The target is threonyl-tRNA synthetase from Actinomycetes, the enzyme that attaches threonine to its tRNA; the sequence here may be just one domain. The site consists mainly of a helix and the strand beside it, with small nonpolar side chains bordered by arginines.

Target sequence: MSNPIGYADRPGFHRSAAAWLAPTQLVILPISGTELPNAAALARRCARLGLRAQVVGPDRGGLGARIREARPVPYQAVIGAREASADHVAPRLRDGCRLDPQPVSDVIDRISALIAAHSTELWTDATS

The starting design is a 69-residue helical minibinder: QVNEDDFKNFIALLKSLIQMIKDLIELKKSGKGSKEEIEKKMKALIEFAKELILMFKEMIREFEEELAQ

Folding the sequences together gives this model.
Amino acid sequence: MSNPIGYADRPGFHRSAAAWLAPTQLVILPISGTELPNAAALARRCARLGLRAQVVGPDRGGLGARIREARPVPYQAVIGAREASADHVAPRLRDGCRLDPQPVSDVIDRISALIAAHSTELWTDATS
Amino acid sequence: QVNEDDFKNFIALLKSLIQMIKDLIELKKSGKGSKEEIEKKMKALIEFAKELILMFKEMIREFEEELAQ
């Protein structure tokens, strides 16, 4: 087994890992159980695009704790009630930058494009 | 194409669903929840389960495609 070992011991998972190399590229963080359907729908979409995403639900702990644990992951997407109703997410970058709420499709397409390009920057404005 | 990471993520979501069910049952047994609160949580649980069903169906379809090769 090539280190499928428990959560607390991930020696190959470093904060500085490039986004295209990260074992998890996006963590989806529903604030409450009410937003779990939206988080699951987003995860399905990420899977179709080959984006390695994981949902960390409220059963894993409070939002602040989940955000701290997700800090090594290149991208985080928090989904609260307002975001869920609008099909938006507010992306967060590993470097601490928080972006304005944007349509889910725009965020996921941009992240996928940056990863495919092996970008050293986590985010660039759309030039479409 | 289904891979181990997709399957592990699906299992984690199933565990979240199980916890939602447990929390709803506990809320109903305790008598602490209003009817409105219980109904809202039930609706969210149903919608979440529907999303997981869609996810699982997609995984099955990908297995079928792989088998057909």

All structures and outcomes here are computed predictions, untested at the bench.

On the binder's first helix, Asn9 hydrogen-bonds to the backbone of target Ala53, Leu13 rests on Val55, Ser16 and Met20 meet Leu36, and Ser16 and Gln19 reach Asp59. On its second helix, Glu47, Phe48, Glu51, Leu54 and Met55 lie along the target helix from Leu36 to Arg44, and Glu58 pairs with target Arg48.

Round 1 is E51V. Against the running best, here the starting design, it is predicted to make a far poorer binder. Binder Glu51 lies across target Pro37, Ala40 and Ala41 and forms a salt bridge with Arg44. The variant has no reliable bound structure, but valine lacks both the charge and the reach, which probably explains the loss.

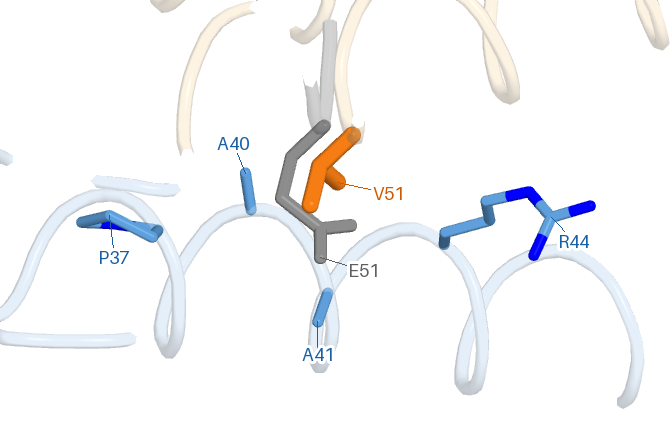
E51V, with the old side chain in gray, the new one in orange, and target Pro37, Ala40, Ala41 and Arg44 in blue. Only one of the repeated predictions is pictured each time, with dashes for its possible hydrogen bonds; a bond that most other predictions lack is treated as absent in the text.

Carrying N9Y/L54D in round 2, the binder is expected to attach far less firmly. Binder Asn9 contacts target Ala53 and Gln54, while Leu54 leans on target Arg44. Tyrosine may crowd the strand, and aspartate gives up nonpolar surface, but the pair cannot be placed convincingly and neither can be blamed alone.

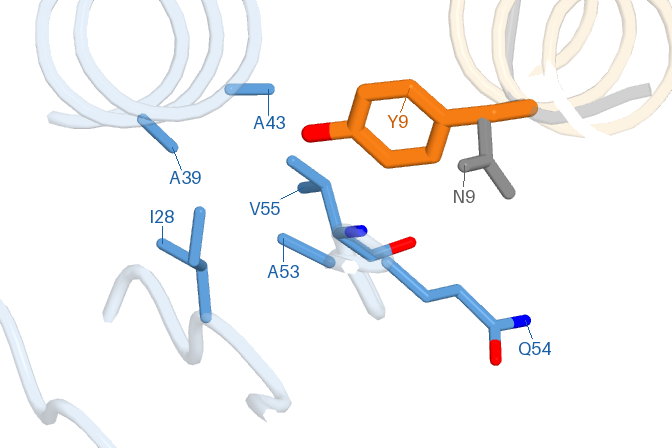
N9Y overlaid on the earlier pose, near target Ala43, Ala53, Gln54 and Val55.

In round 3, L13I/L54I strongly disfavors predicted binding. These leucines cover target Val55 and Arg44, respectively, and no dependable pose survives the swap. Isoleucine is just as large and greasy but branches closer to the backbone, so shape or helix preference likely matters at one or both positions.

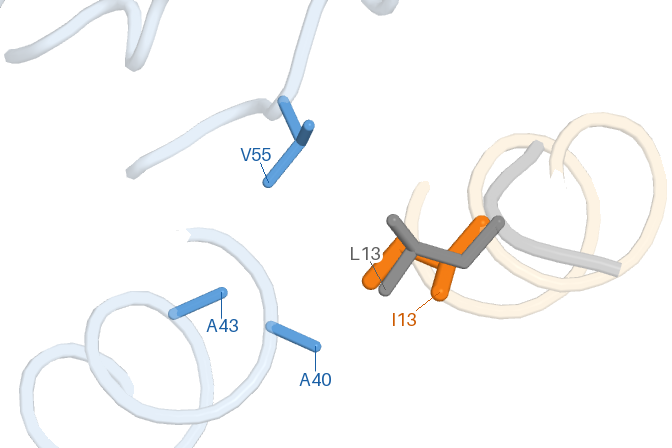
L13I overlaid on the earlier pose, with target Ala40, Ala43 and Val55.

Round 4 compares N9T with the running best, and the computed outcome is sharply negative for binding. Where threonine would sit is uncertain. Being short and branched, it may lose asparagine's hold on target Ala53 and Gln54 without reaching anything in return.

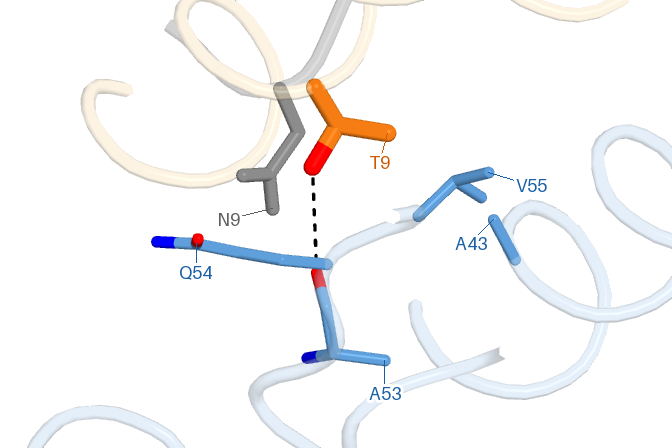
N9T beside target Ala43, Ala53, Gln54 and Val55.

Round 5's L54H is predicted to leave a much weaker binder. Binder Leu54 lies against target Arg44, whose long side chain offers a hydrocarbon stalk as well as a charge. A rigid, more polar histidine may suit that surface poorly, though there is no trustworthy complex to check.

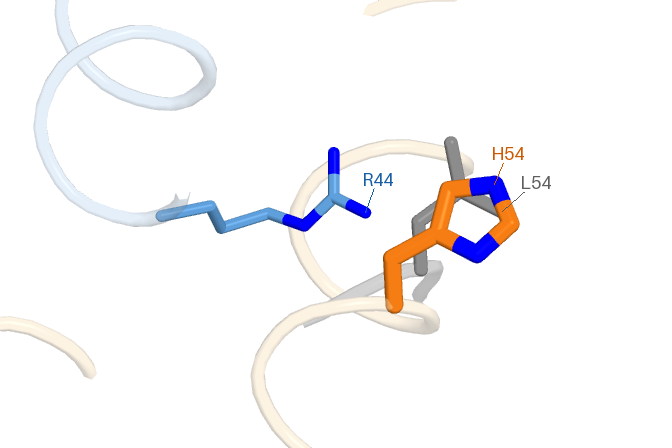
L54H next to target Arg44.

With M20V in round 6, the modelled binder holds on far less tightly. Binder Met20 touches target Leu36, whereas the valine variant finds no clear placement. The shorter side chain plausibly cannot span the gap, and valine is also less comfortable in a helix.

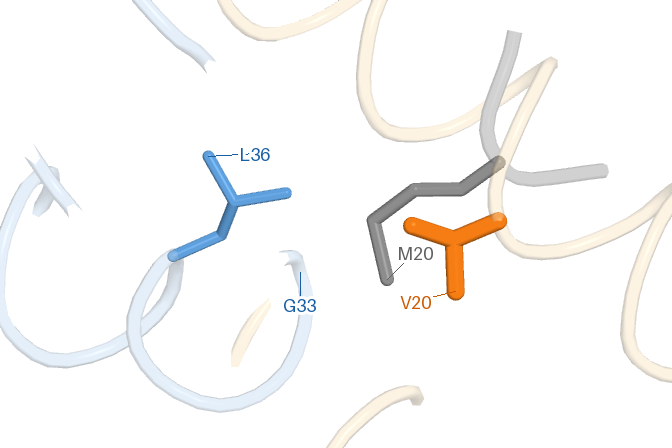
M20V with target Gly33 and Leu36.

Round 7's L13Q/E58A weighs heavily against predicted binding. It puts a polar amide where binder Leu13 covers target Val55 and removes the carboxylate that pairs with target Arg48. Either mutation could explain why the bound arrangement becomes uncertain.

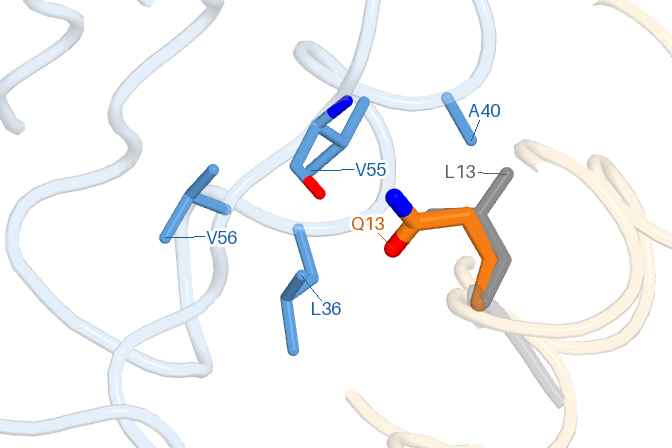
L13Q overlaid on the earlier pose, among target Leu36, Ala40, Val55 and Val56.

For E58R in round 8, the computed result is strongly negative. The salt bridge from binder Glu58 to target Arg48 is no longer possible, and no credible pose emerges. Repulsion is the likely reason, since the new positive charge would face target Arg44 and Arg48. The starting design is still the running best.

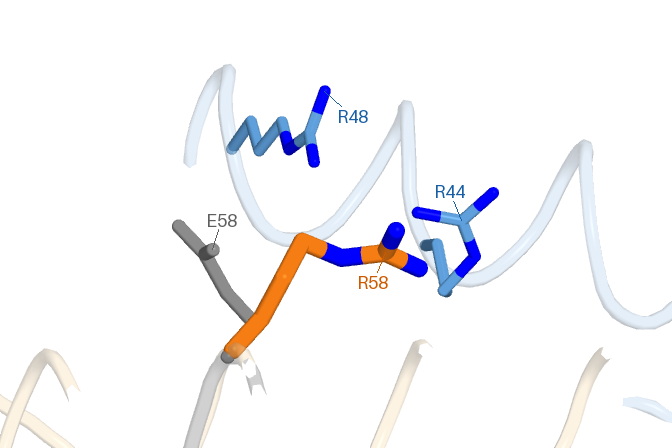
E58R overlaid on the earlier pose, with target Arg44 and Arg48.

Round 9 is D5H, predicted to make a far better binder. Binder Asp5 has no lasting contact with the target, whereas histidine settles against target Arg52 and Ala53. Nearby, binder Asn9 gains a hydrogen bond to the backbone of target Val55. The ring seems to extend the interface and may help seat the first helix along the strand. D5H is carried forward.

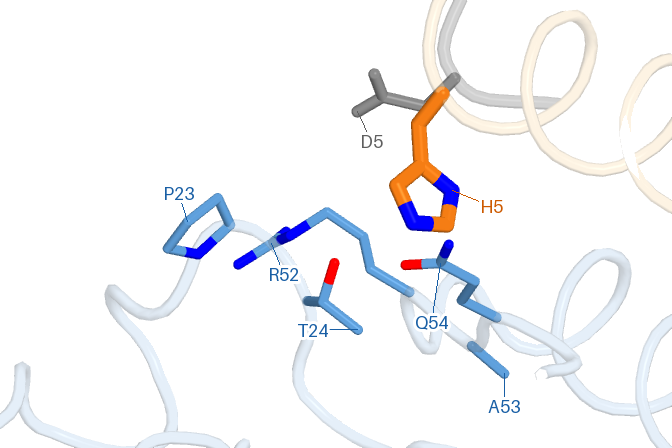
D5H with target Pro23, Thr24, Arg52, Ala53 and Gln54.

Carrying Q19L/E51D in round 10, the binder is expected to attach much less firmly than the D5H design. Leucine would set a nonpolar group beside target Asp59, which Gln19 touches. Aspartate keeps the charge of binder Glu51 but is a carbon shorter, so it may fall short of target Arg44. The new contacts are unresolved, and the two effects cannot be separated.

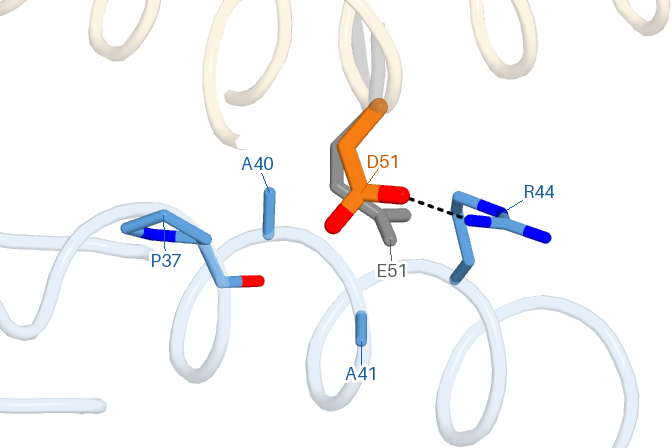
E51D with target Pro37, Ala40, Ala41 and Arg44.

In round 11, N9D/F48L greatly disfavors modelled binding. Aspartate lacks the amide that binder Asn9 offers the backbone of target Val55, and leucine has less surface than Phe48 spreads over target Leu36, Pro37 and Ala40. Either loss could matter, and no convincing complex forms to tell them apart.

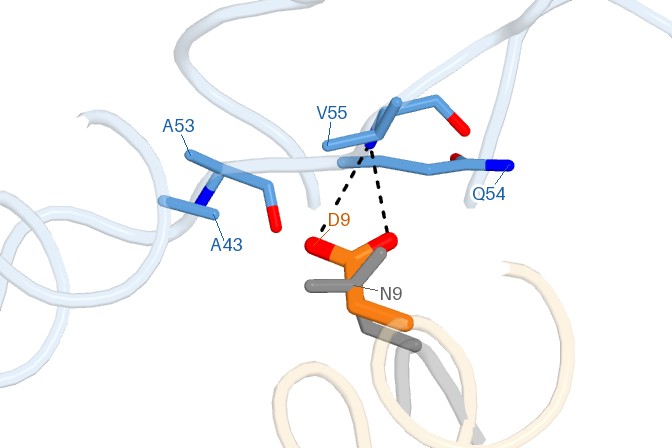
N9D near target Ala43, Ala53, Gln54 and Val55.

Round 12 sets F48Y against the running best, with a steep drop in computed binding. Only a hydroxyl is added to the ring covering target Leu36, Pro37 and Ala40, yet the binder no longer has a well-defined position. That nonpolar patch may offer the hydroxyl neither room nor a partner.

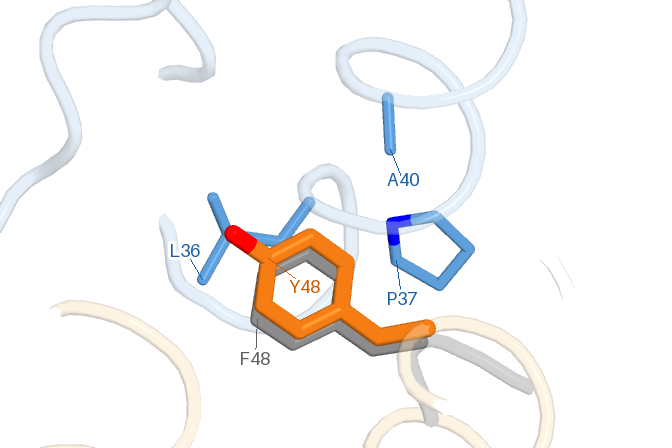
F48Y against target Leu36, Pro37 and Ala40.

Round 13's K28I is predicted to leave binding about unchanged. Neither lysine nor isoleucine at this first-helix position steadily touches the target. Elsewhere, relative to the running best, binder Glu58 gains salt bridges to target Arg44 and Arg48, while binder Met20 loses target Leu36. These distant shifts bring no clear net benefit, and the mutation is dropped.

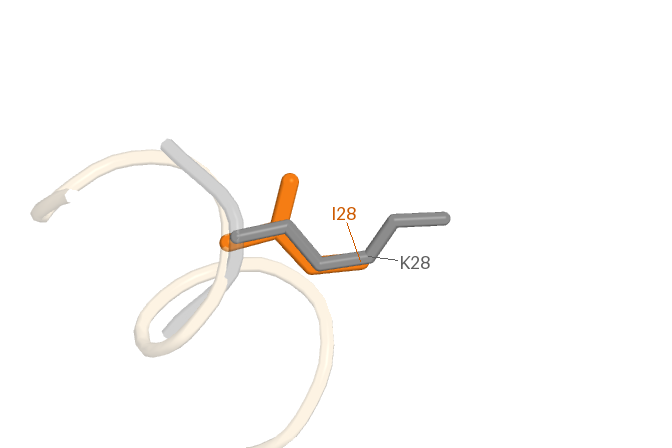
K28I, with no target residue close enough to draw.

With N9M/S16M in round 14, the binder is expected to attach more firmly. Binder position 9 trades its hydrogen bond to the backbone of target Val55 for contact with Ala43. Position 16 gives up target Leu36 and a hydrogen bond to Asp59 to lie on Val55. Binder Met55 also reaches target Ala43, while binder Gln19 leaves Asp59. Long, flexible methionines plausibly fit this nonpolar surface well enough to outweigh the lost polar bonds, though the credit belongs to the pair. Both join D5H in the running best.

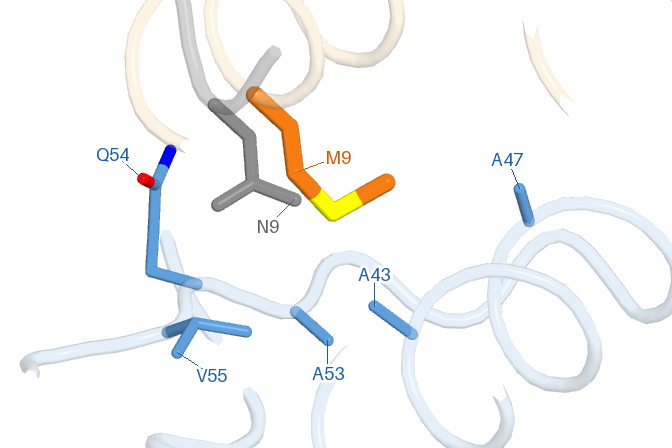
N9M with target Ala43, Ala47, Ala53, Gln54 and Val55.

In round 15, D6E/F48Y strongly disfavors predicted binding. Binder Asp6 rests on target Ala47 in the running best, and Phe48 still covers its nonpolar patch; the variant cannot be positioned reliably. Round 12 suggests that tyrosine is enough to explain this, so the effect of D6E remains unknown.

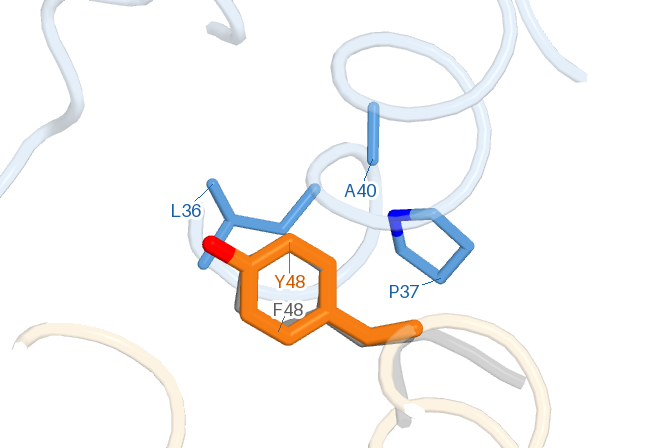
F48Y beside target Leu36, Pro37 and Ala40.

Round 16 is Q19N, and the computed outcome is essentially flat. Binder Gln19 no longer has a persistent target contact, and the shorter asparagine makes none either, so there is probably little at stake. Glutamine stays.

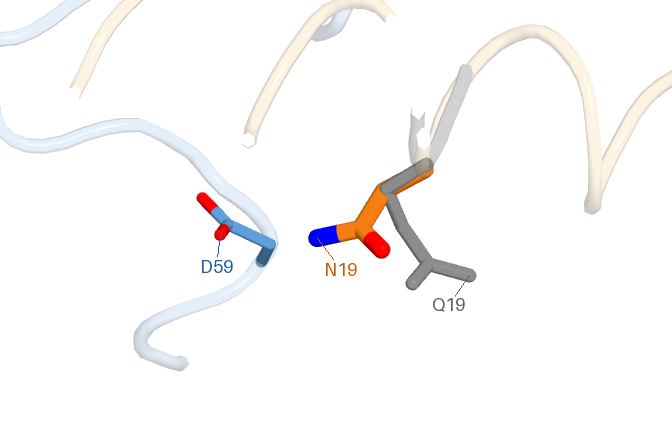
Q19N near target Asp59.

Round 17's E39I is predicted to give a poorer binder. Neither side chain at this second-helix position engages the target steadily, so the contacts do not explain the decline. The mutation is not kept.

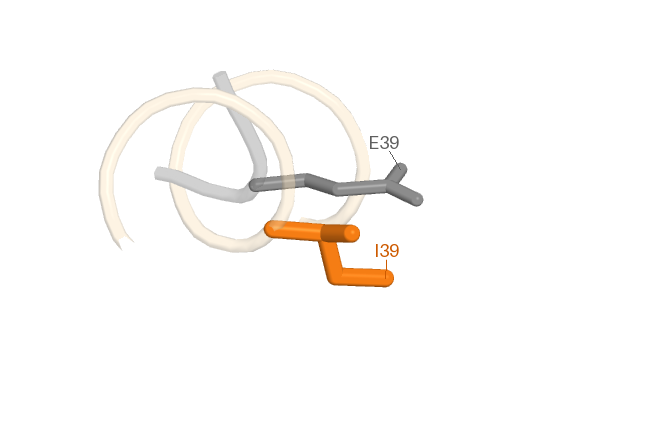
E39I, with no target residue near enough to show.

The best design overall is D5H/N9M/S16M, predicted to bind far better than the start and with a confidently modelled interface: QVNEHDFKMFIALLKMLIQMIKDLIELKKSGKGSKEEIEKKMKALIEFAKELILMFKEMIREFEEELAQ

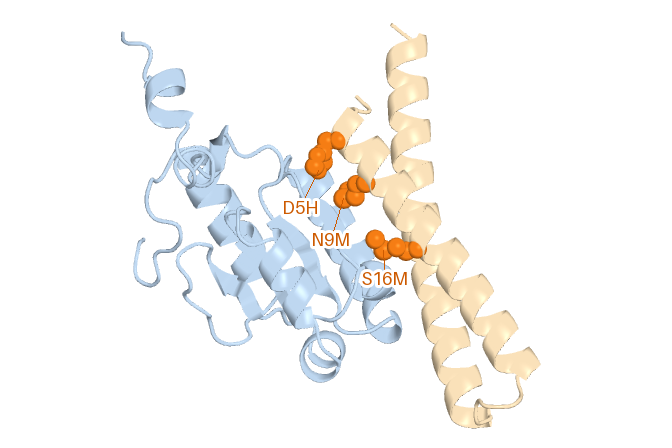
The final complex, with the target in pale blue, the binder in pale orange and the D5H/N9M/S16M side chains as orange spheres.

On the binder's first helix, the predictions favor histidine at position 5, which in the final complex lies against target Arg52 and hydrogen-bonds to the Ala53 backbone. Beyond it they favor nonpolar side chains with reach: Met9 on target Ala43, Leu13 and Met16 on Val55, and Met20 on Leu36. The evidence for positions 13 and 16, and for methionine at 9, comes only from paired mutations.

On the second helix, they favor phenylalanine at 48 over target Leu36, Pro37 and Ala40, leucine at 54 against Arg44, and glutamates at 51 and 58 to meet the target's arginines. Binder Glu47 and Met55 also sit in the interface but are never varied. The predictions argue against short, branched side chains at 9, 20 and 51, a ring hydroxyl at 48, histidine at 54 and positive charge at 58. Even positions without a target contact deserve care, as Glu39 shows.